A Heavy and Light Chain Walk Across Ribosomal Protein uL13

The target is the large ribosomal subunit protein uL13 from the Parcubacteria group, a protein that in bacteria sits against ribosomal RNA; the chain used here may be only one domain of it. Nothing below has been tested at the bench: the structures are computed, and each effect is called from a structure prediction model's own interface score.

Target sequence: MEHTTIEATGKKIGRLASEIAILLMGKNRPDFARNAIPNIKVKVTNASKISVTSKKMDNEVYKNYSGYPGGLKERPMKKVVADKGMKEVLRIAIKGMLPKNKLRDRMMKNLIISE

The binder is an antibody Fv, a heavy and a light variable domain, with residues numbered sequentially along each chain.

Starting design, heavy then light: VH: DVQLQESGPSLVKPSQTLSLTCSVTGDISTIEEWSWIRKFPGNRLEYMGYVDVDGDTFYNPSLKSRISITRDTSKNQYYLDLNSVTTEDTATYYCANDYFDYWGQGTLVTVSA VL: DIVLTQSPATLSVTPGNSVSLSCRASQSVSFYLHWYQQKSHESPRLLIKYISIRESGIPSRFRGRGRGTRFRLSINSVETEDFGMYFCQQSQTLLRTFGGGTKLEIK

Here is the predicted structure of the unmutated complex.
């Protein structure tokens, strides 16, 4: 089991999320395989200190479908930060950069985000 | 594709302010930071700092009392001001994007009386 | 500051042979270790990012490996265009730092 700690202070959220996704998939490893989850734990520290542009904070919107007609839900990034903190915004960004397959939720279990 | 080019004086006297411009062309829509890096005689590279899309800055602590990095987004230009220079500030100065995959050509600045 | 120590300072090689360049960090940089080539009168060129990922257009003879504090750049079957300076750089912290460089020169 490999353990990696990432210091989030001052890092831009989009870049940070793509870097963490690379780690969770194992793309930086010689034994990378598209259908395998690497034996790794990724811990992010100081997620509350992540840098997000004011344009993204005000304009980024997250969408959820409830599965019913008219069930689209939209939440601004600003509200997600207010309700659940920067760690949830980062988690959403990372999840969106992982392959949309049955392994994605399992990869996300290898991720621990501390504020 | 993105191109960066440094411009400014090649000779600056001690105690003066070194002022350089980074002119950027191409699609910069995904770039969030513009950095300045310098290379001293003897091939030592030093990161100087950045300015981001909101105008926020980060400066190398060794330079923080002397350095200012600013921008003019209408011109796609990014500026380095380094105050109170000495001969130890003689270097080739580069600008670069956030991932350091685009660099300007570099400009040699000599600080000499 | 995170100090990156590169060795050797100079490496002489006959074209066609393989080489390995070392970079050691004073503390862990996680996977935030990158390699650059700089030829005379040129700007640095990104070769390898995040330990082992080749930048687009970089020949497969360039390979990076390592973890934590110890990293290596390998060049298999050195070609004449490969001679020049090589730098490692870390981005674990906002204050990026570079190694002192290894000069790769013809033997």
């Amino acid at each position: 089991m490999e353990h990696t700690t990432i210091e989030a202070t001052g890092k831009k959220i989009g870049r940070l999320a793509s870097e963490i996704a690379i780690l969770l998939m194992g793309k930086n490893r010689p034994d990378f395989a598209r259908n395998a989850i690497p034996n790794i734990k990724v811990k992010v520290t100081n997620a509350s200190k992540i840098s997000v542009t004011s344009k993204k904070m005000d304009n980024e919107v997250y969408k959820n479908y409830s599965g019913y007609p008219g069930g689209l839900k939209e939440r601004p990034m600003k509200k997600v930060v207010a309700d659940k903190g920067m760690k949830e915004v980062l988690r959403i960004a990372i999840k969106g950069m992982l392959p949309k397959n049955k392994l994605r939720d399992r990869m996300m279990k290898n991720l621990i985000i501390s504020e | 594709d993105v191109q960066l080019q440094e411009s400014g004086p090649s000779l600056v006297k001690p105690s003066q302010t070194l002022s350089l411009t980074c002119s950027v062309t191409g699609d910069i829509s995904t770039i969030e930071e513009w950095s300045w890096i310098r290379k001293f005689p003897g091939n030592r590279l030093e990161y100087m700092g950045y300015v981001d899309v909101d105008g926020d800055t980060f400066y190398n602590p060794s330079l923080k009392s002397r350095i200012s990095i600013t921008r003019d987004t209408s011109k796609n230009q990014y500026y380095l001001d380094l105050n109170s220079v000495t001969t130890e500030d003689t270097a080739t100065y580069y600008c670069a994007n956030d991932y350091f995959d685009y660099w300007g050509q570099g400009t040699l600045v000599t600080v000499s009386a | 500051d995170i100090v990156l120590t590169q060795s050797p300072a100079t490496l002489s090689v006959t074209p066609g042979n393989s080489v390995s360049l070392s970079c050691r960090a004073s503390q862990s940089v996680s996977f935030y270790l990158h390699w650059y080539q700089q030829k005379s009168h040129e700007s640095p060129r990104l070769l390898i990012k995040y330990i082992s990922i080749r930048e687009s257009g970089i020949p497969s003879r360039f390979r990076g490996r390592g973890r934590g504090t110890r990293f290596r750049l390998s060049i298999n079957s050195v070609e004449t265009e490969d001679f020049g300076m090589y730098f490692c750089q870390q981005s674990q912290t906002l204050l990026r730092t570079f190694g002192g460089g290894t000069k790769l020169e013809i033997k």

The site is strongly basic, with one important acid. The target's K11 and K12 lie in a loop, R15, S18, E19, I22 and L23 follow on a helix, and K27 and N28 sit in the loop beyond it. I6 comes from a strand, and T53 to K56 form a separate patch. In the starting model the heavy chain covers K12, R15 and the T53 to K56 patch: E33 and D52 pair with K12, E32 pairs with K56, D54 hydrogen-bonds to S54, and Y99 lies against R15. The light chain covers the helix around E19, mainly through F31, Y32 and Y50, with S52 and I53 near N28. Each step below is compared with the reference, meaning the best design so far.

1. Where heavy Y99W, light Y50F and light L94I are made together, this binder's affinity is predicted to slip a long way, and the reference stays as it was. In the reference, heavy Y99 packs against the target's R15, light Y50 both packs on and hydrogen-bonds to E19, and light L94 touches G10. The model no longer places the variant with confidence, so its new contacts can't be read. One plausible factor is Y50F, which keeps the ring but loses the hydroxyl needed for a hydrogen bond to E19. The three substitutions can't be separated.

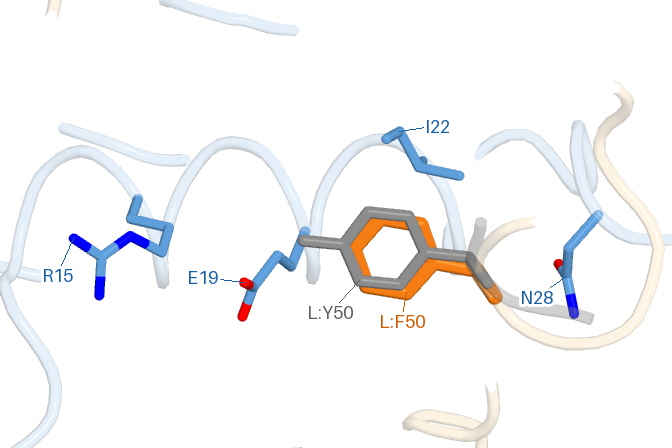
Close-up of light Y50F, with the old side chain in gray, the new one in orange and the target's R15, E19, I22 and N28 in blue. In every panel, a dashed line is a polar contact in that particular model; the text goes by what most predictions agree on, which may be fewer bonds.

2. So here's the deal with the heavy E32T and light Y50Q variant: it is predicted to bind the target much worse, and the reference is kept. Heavy E32, in the first heavy loop, forms a salt bridge with the target's K56, while light Y50 works on E19 from the second light loop. Threonine has no charge to offer a lysine, and glutamine has no aromatic ring to lay against E19. Either loss could matter, but the variant's placement is too uncertain to show which one does.

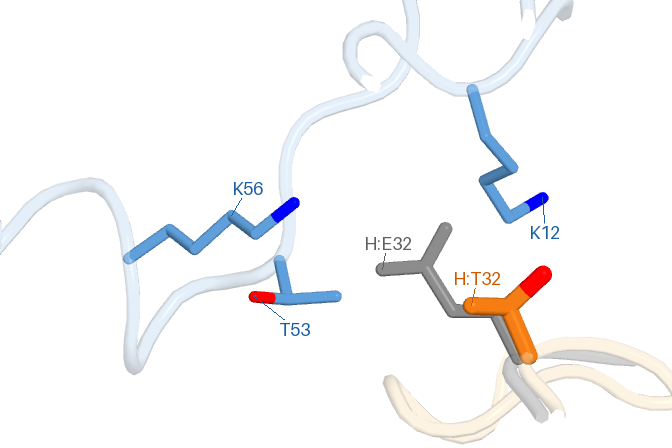
Close-up of heavy E32T, the variant laid onto the earlier design's pose, with the target's K12, T53 and K56.

3. With light F31N and light Y32N, the binder is expected to bind the target far less tightly, so neither substitution is carried forward. These neighbors sit in the first light loop. F31 packs across the target's E19, I22, L23 and N28, and Y32 packs on I6 and E19 while hydrogen-bonding to E19. Asparagine is smaller and polar, so the likely cost is the loss of two aromatic surfaces at once from a partly greasy stretch of helix. No reliable pose remains to check this against.

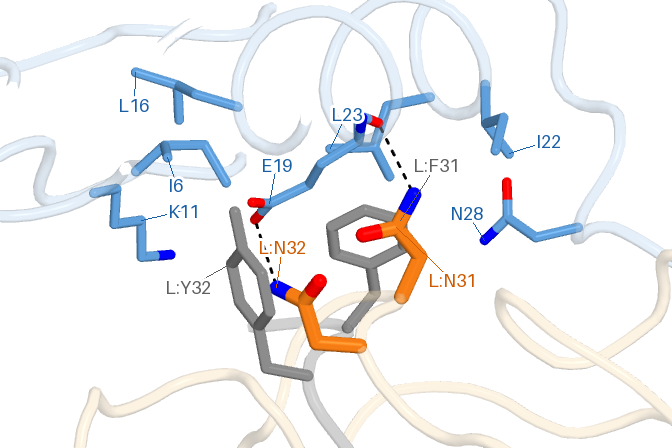
Close-up of light F31N and light Y32N, with the target's I6, K11, L16, E19, I22, L23 and N28.

4. The light Y32K and light L94K variant is built from the reference. Toward the target, it is predicted to be much the weaker binder, and the reference stands. Y32 is again the residue packed on I6 and E19, and L94 touches G10 from the third light loop. A lysine at 32 could in principle pair with E19, but this pair of substitutions also brings two positive charges to a target surface already rich in lysine and arginine. That may be the problem, though the model gives no dependable contacts for the variant.

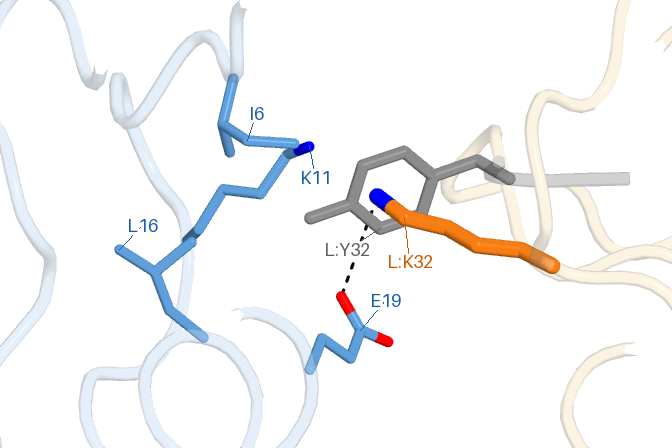
Close-up of light Y32K, with the target's I6, K11, L16 and E19.

5. So, the heavy Y50W and light S52A variant versus the reference: the variant is predicted to bind tighter, by a plain margin, and it becomes the new reference. Heavy position 50 makes only marginal contact before and after, near the target's K12. At light 52, the serine's hydrogen bond to the backbone of N28 gives way to alanine packing on N28. Light I53 moves its packing from N28 to K27, and the backbone hydrogen bonds from light S91 and Q92 to K11 disappear. On paper, more contacts are lost than won, so the contacts don't explain the gain, and the two substitutions share the credit.

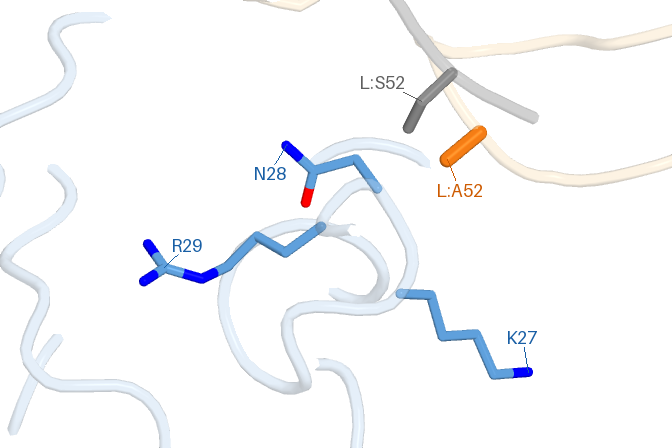
Close-up of light S52A, with the target's K27, N28 and R29.

6. Where light Y32D, light I51T and light R96L are made, this binder's affinity is predicted to slip badly, and the reference is unchanged. Here the pose can still be read. The tyrosine at 32 had packed on I6 and E19 and hydrogen-bonded to K11 and E19; the aspartate now sits near E19 with the same negative charge, a likely source of repulsion. T51 is as marginal as I51 was, and L96 makes no steady contact where R96 had sat close to the like-charged R15. Elsewhere, heavy E33 loses its salt bridge with K12 and light Y50 its hydrogen bond to E19, while heavy W50 gains packing on K12 and heavy V53 on K55.

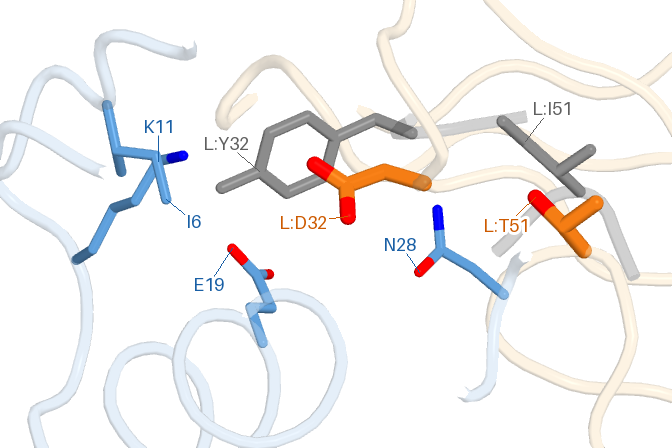
Close-up of light Y32D and light I51T, with the target's I6, K11, E19 and N28.

7. So here's the deal with the heavy E33V, light Y32F and light Y50I variant: it is predicted to bind the target much worse, and it is set aside. In the reference, heavy E33 forms salt bridges with the target's K12 and R15, and light Y32 and Y50 both hydrogen-bond to E19. All three replacements are nonpolar, so the variant gives up a negative charge facing two basic residues and two hydroxyls facing an acid. That is a reasonable explanation for the drop, but the pose is not trustworthy enough to apportion it.

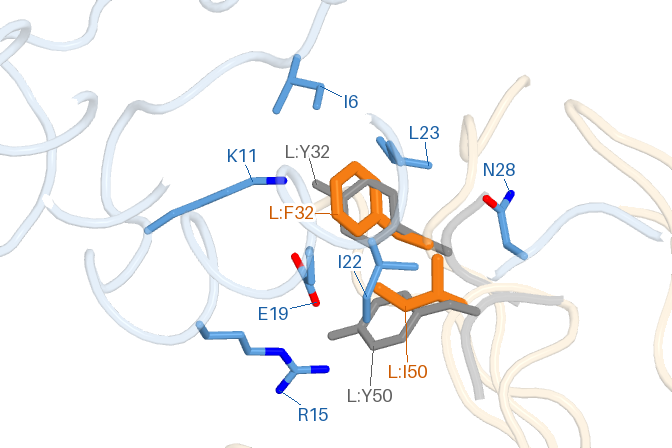
Close-up of light Y50I and light Y32F, with the target's I6, K11, R15, E19, I22, L23 and N28.

8. With heavy E33L, heavy D98N and heavy Y99L, the binder is expected to bind the target far less tightly, and the reference carries on. E33 is the partner of K12 and R15, and Y99, in the third heavy loop, packs on R15. D98 reaches R15 through its backbone, so changing its side chain need not remove that hydrogen bond directly. Taken together, the substitutions strip two negative charges and an aromatic ring from the side facing K12 and R15, which probably suits such a basic patch poorly. The model settles on no clear arrangement for the variant.

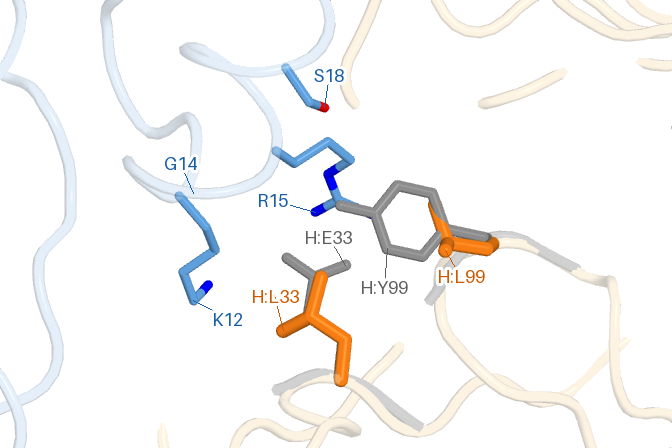
Close-up of heavy E33L and heavy Y99L, the variant laid onto the earlier design's pose, with the target's K12, G14, R15 and S18.

9. The heavy D54H and light I53D variant is built from the reference. Toward the target, it is predicted to be the weaker binder, by a plain rather than a large margin, and the reference stays. Heavy D54 packs on T53 and hydrogen-bonds to S54 through both that residue's backbone and its side chain; H54 keeps only the packing. Light D53 still packs on K27 but loses I22, and light R65 picks up P30. Heavy V53 also leaves T53, and light F31 leaves I22. The lost hydrogen bonds to S54 are the likeliest cost, though light I53D may contribute.

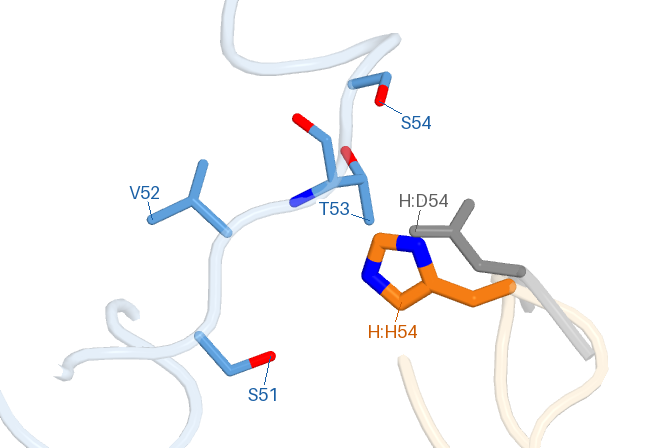
Close-up of heavy D54H, with the target's S51, V52, T53 and S54.

10. So, the light I53V and light R96P variant versus the reference: the variant is predicted to bind tighter, by a plain margin, and it becomes the new reference. The shorter valine keeps its packing on the target's K27 but gives up I22, which light F31 also leaves. At 96, the arginine that sat near the like-charged R15 becomes a proline with no steady contact. Heavy Y99 gains a hydrogen bond to the backbone of R15. Relief of the repulsion at R15 may help, but the two substitutions came together, and R96L gave no visible rescue in its own losing group.

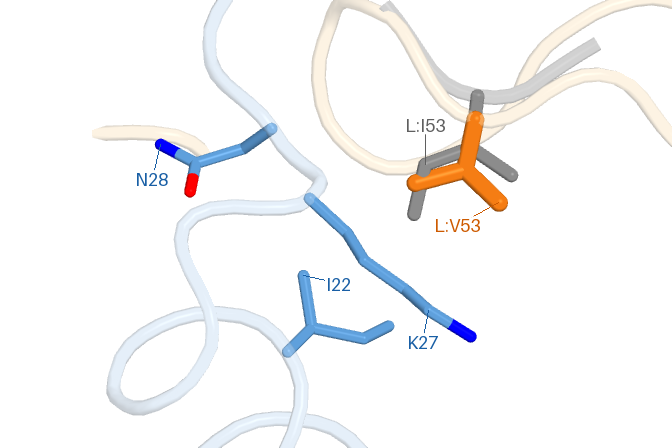
Close-up of light I53V, with the target's I22, K27 and N28.

11. Where heavy D52N and light Y50V are made, this binder's affinity is predicted to slip a long way, and the reference holds. Heavy D52, in the second heavy loop, packs on the target's K12 and forms a salt bridge with it; asparagine is close in size but uncharged. Light Y50 packs on E19 and I22 and hydrogen-bonds to E19, and valine can offer neither the ring nor the hydroxyl. Both losses are plausible causes, and with no firm pose for the variant they remain entangled.

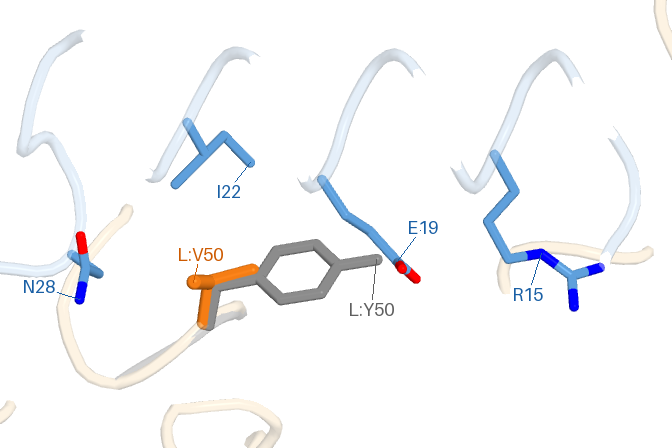
Close-up of light Y50V, the variant laid onto the earlier design's pose, with the target's R15, E19, I22 and N28.

12. So here's the deal with the heavy Y99D, light Y32F and light Y50F variant: it is predicted to bind the target much worse, and the reference is retained. Heavy Y99 packs on R15 and hydrogen-bonds to its backbone. Light Y32 hydrogen-bonds to K11 and E19, and light Y50 to E19. Both phenylalanines keep their rings but lose their hydroxyls, so polar contact with E19 is the probable casualty. An aspartate near R15 has a favorable charge, yet it evidently does not save this combination. The variant's own contacts are too poorly defined to say more.

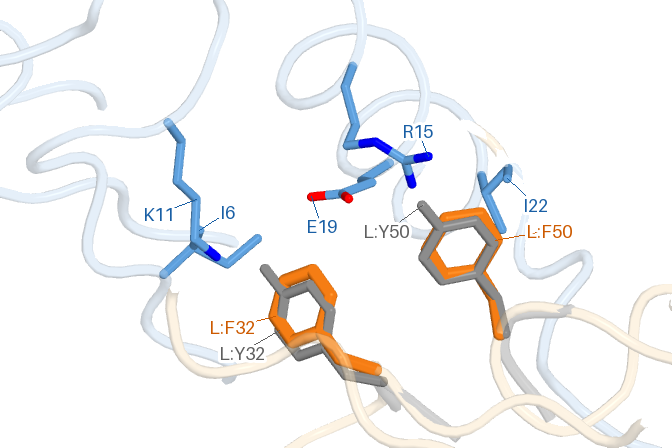
Close-up of light Y50F and light Y32F, with the target's I6, K11, R15, E19 and I22.

13. With heavy D56N, light Y32R and light L94Q, the binder is expected to bind the target more tightly, by a plain margin, and this variant becomes the new reference. Heavy 56 and light 94 have no steady target contact before or after. At light 32, the tyrosine's hydrogen bonds to K11 and E19 are replaced by a salt bridge between arginine and E19, with the packing on E19 kept. The arginine also sits near the like-charged K11, an apparent drawback. The new salt bridge is the most visible candidate for the gain, but nothing here isolates it from the other two substitutions.

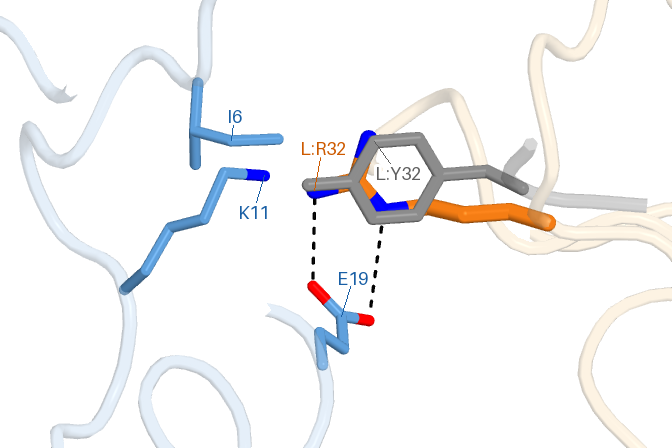
Close-up of light Y32R, with the target's I6, K11 and E19.

14. The heavy D54E and light R32K variant is built from the reference. Toward the target, it is predicted to be the weaker binder, by a plain margin, and the reference stays. K32 reproduces the contacts of R32, including the salt bridge with E19 and the closeness to K11. The longer E54 still packs on T53 and hydrogen-bonds to the backbone of S54, but loses the hydrogen bond to the S54 side chain. Heavy E32 and V53 also lose their contacts with T53, while light F31 gains N28. The visible losses cluster around heavy 54, which makes D54E the likelier culprit, though not a proven one.

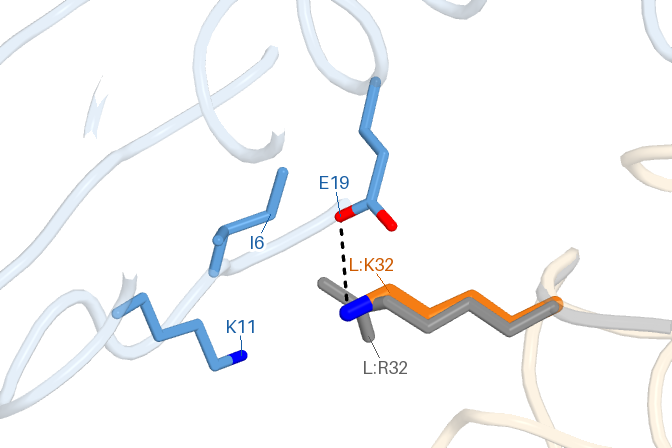
Close-up of light R32K, with the target's I6, K11 and E19.

15. So, the heavy D98Y and light Y50E variant versus the reference: the variant is predicted to bind much weaker, and it is not carried forward. Heavy D98 hydrogen-bonds to R15 through its backbone, and light Y50 packs on E19 and I22 and hydrogen-bonds to E19. A glutamate at light 50 would put negative charge beside the target's own glutamate, which is likely unfavorable. The bulkier tyrosine at heavy 98 could also disturb its loop. No confident arrangement survives to tell the two apart.

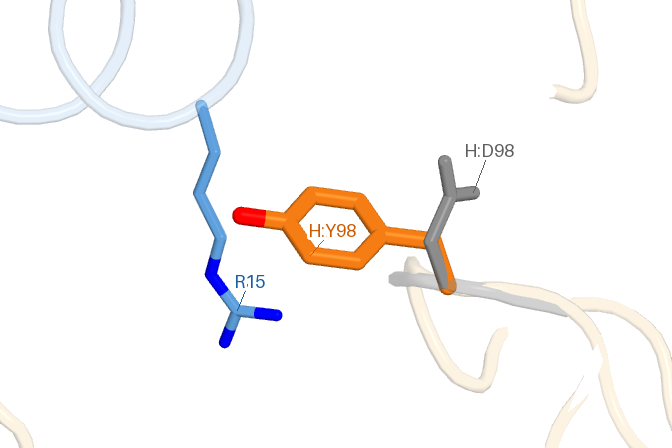
Close-up of heavy D98Y, the variant laid onto the earlier design's pose, with the target's R15.

16. Where light F31R and light A52P are made, this binder's affinity is predicted to slip a long way, and the reference is unchanged. In the reference, F31 packs on the target's I6, E19 and L23, and A52 packs on N28. Arginine could find a partner in E19, but it gives up the aromatic surface that covers I6 and L23, which is probably a poor trade. Proline at 52 is more rigid than alanine and may add its own strain. The variant's position on the target is unresolved, so the blame stays shared.

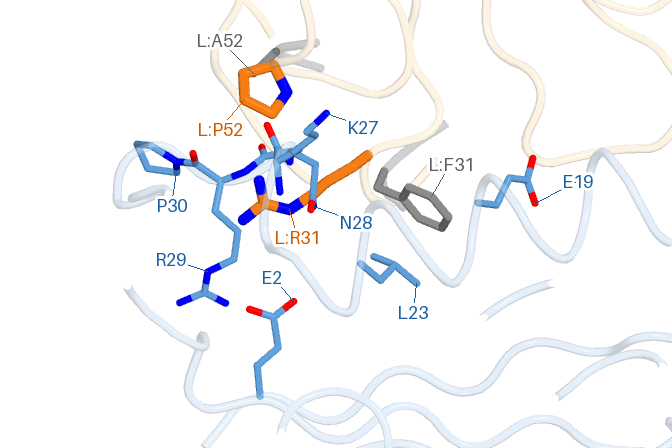
Close-up of light F31R and light A52P, the variant laid onto the earlier design's pose, with the target's E2, E19, L23, K27, N28, R29 and P30.

17. So here's the deal with the light F31I and light Y50P variant: it is predicted to bind the target much worse, and the reference remains in place. Isoleucine is still greasy, but it is smaller than phenylalanine and has no ring to spread over I6, E19 and L23. Proline at 50 removes both the aromatic packing on E19 and I22 and the hydroxyl that bonds to E19. The loss of aromatic surface on the helix fits the result, although the model offers no steady pose to confirm it.

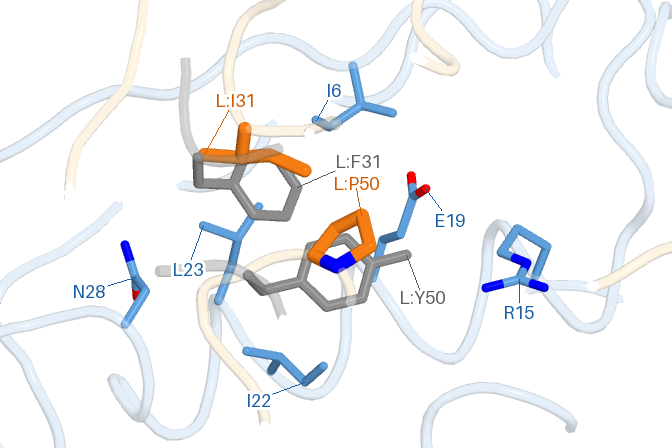
Close-up of light F31I and light Y50P, with the target's I6, R15, E19, I22, L23 and N28.

The overall best is therefore the variant from step 13. It carries heavy Y50W and D56N, and light Y32R, S52A, I53V, L94Q and R96P, and it is predicted to bind far better than the starting design.

Final design, heavy then light: VH: DVQLQESGPSLVKPSQTLSLTCSVTGDISTIEEWSWIRKFPGNRLEYMGWVDVDGNTFYNPSLKSRISITRDTSKNQYYLDLNSVTTEDTATYYCANDYFDYWGQGTLVTVSA VL: DIVLTQSPATLSVTPGNSVSLSCRASQSVSFRLHWYQQKSHESPRLLIKYIAVRESGIPSRFRGRGRGTRFRLSINSVETEDFGMYFCQQSQTQLPTFGGGTKLEIK

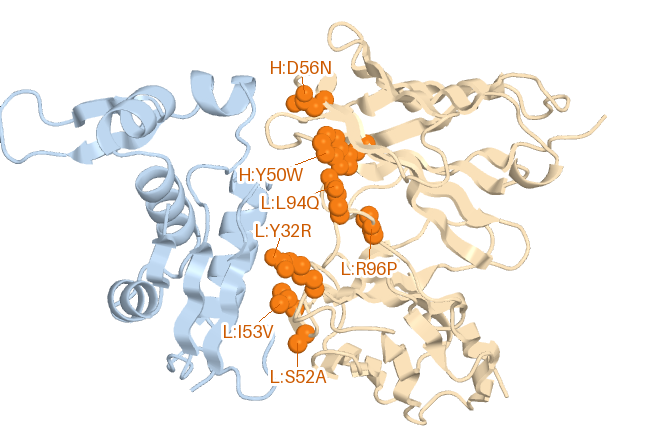
The whole final complex, with the target in pale blue, the binder in pale orange and the side chains that differ from the start as orange spheres.

What this target wants, as far as the predictions go, is an acidic heavy chain and an aromatic light chain with one well-placed positive charge. On the heavy side, the predictions favor acids at 33 and 52 facing the target's K12, and at 32 near T53 and K56; every variant that neutralized one of them fell far behind. Heavy 54 favors aspartate, since both histidine and the longer glutamate lost hydrogen bonding at S54 and scored worse. Heavy 99 favors tyrosine against R15, with tryptophan, leucine and aspartate all in losing groups, and heavy 98 is best left as aspartate.

On the light side, F31 and Y50 look like the anchors on the helix. Asparagine, arginine and isoleucine failed at 31, and at 50 every replacement failed, including phenylalanine, which lacks only the hydroxyl. Position 32 favors arginine, which can pair with E19; tyrosine served until then, an acid there faces E19 with like charge, and lysine's two failures both came with other changes. Small residues suit 52 and 53, where alanine and valine were carried forward.

The things to avoid are lost acids opposite K12, lost aromatic rings around E19, and new acids beside E19. Removing the arginine at light 96, close to R15, also looks sensible but is less certain. Heavy 50 and 56 and light 94 touch the target little or not at all, so their share of the gains is unknown. Nearly all these substitutions were tried in company, so each lesson is a strong hint rather than an isolated result.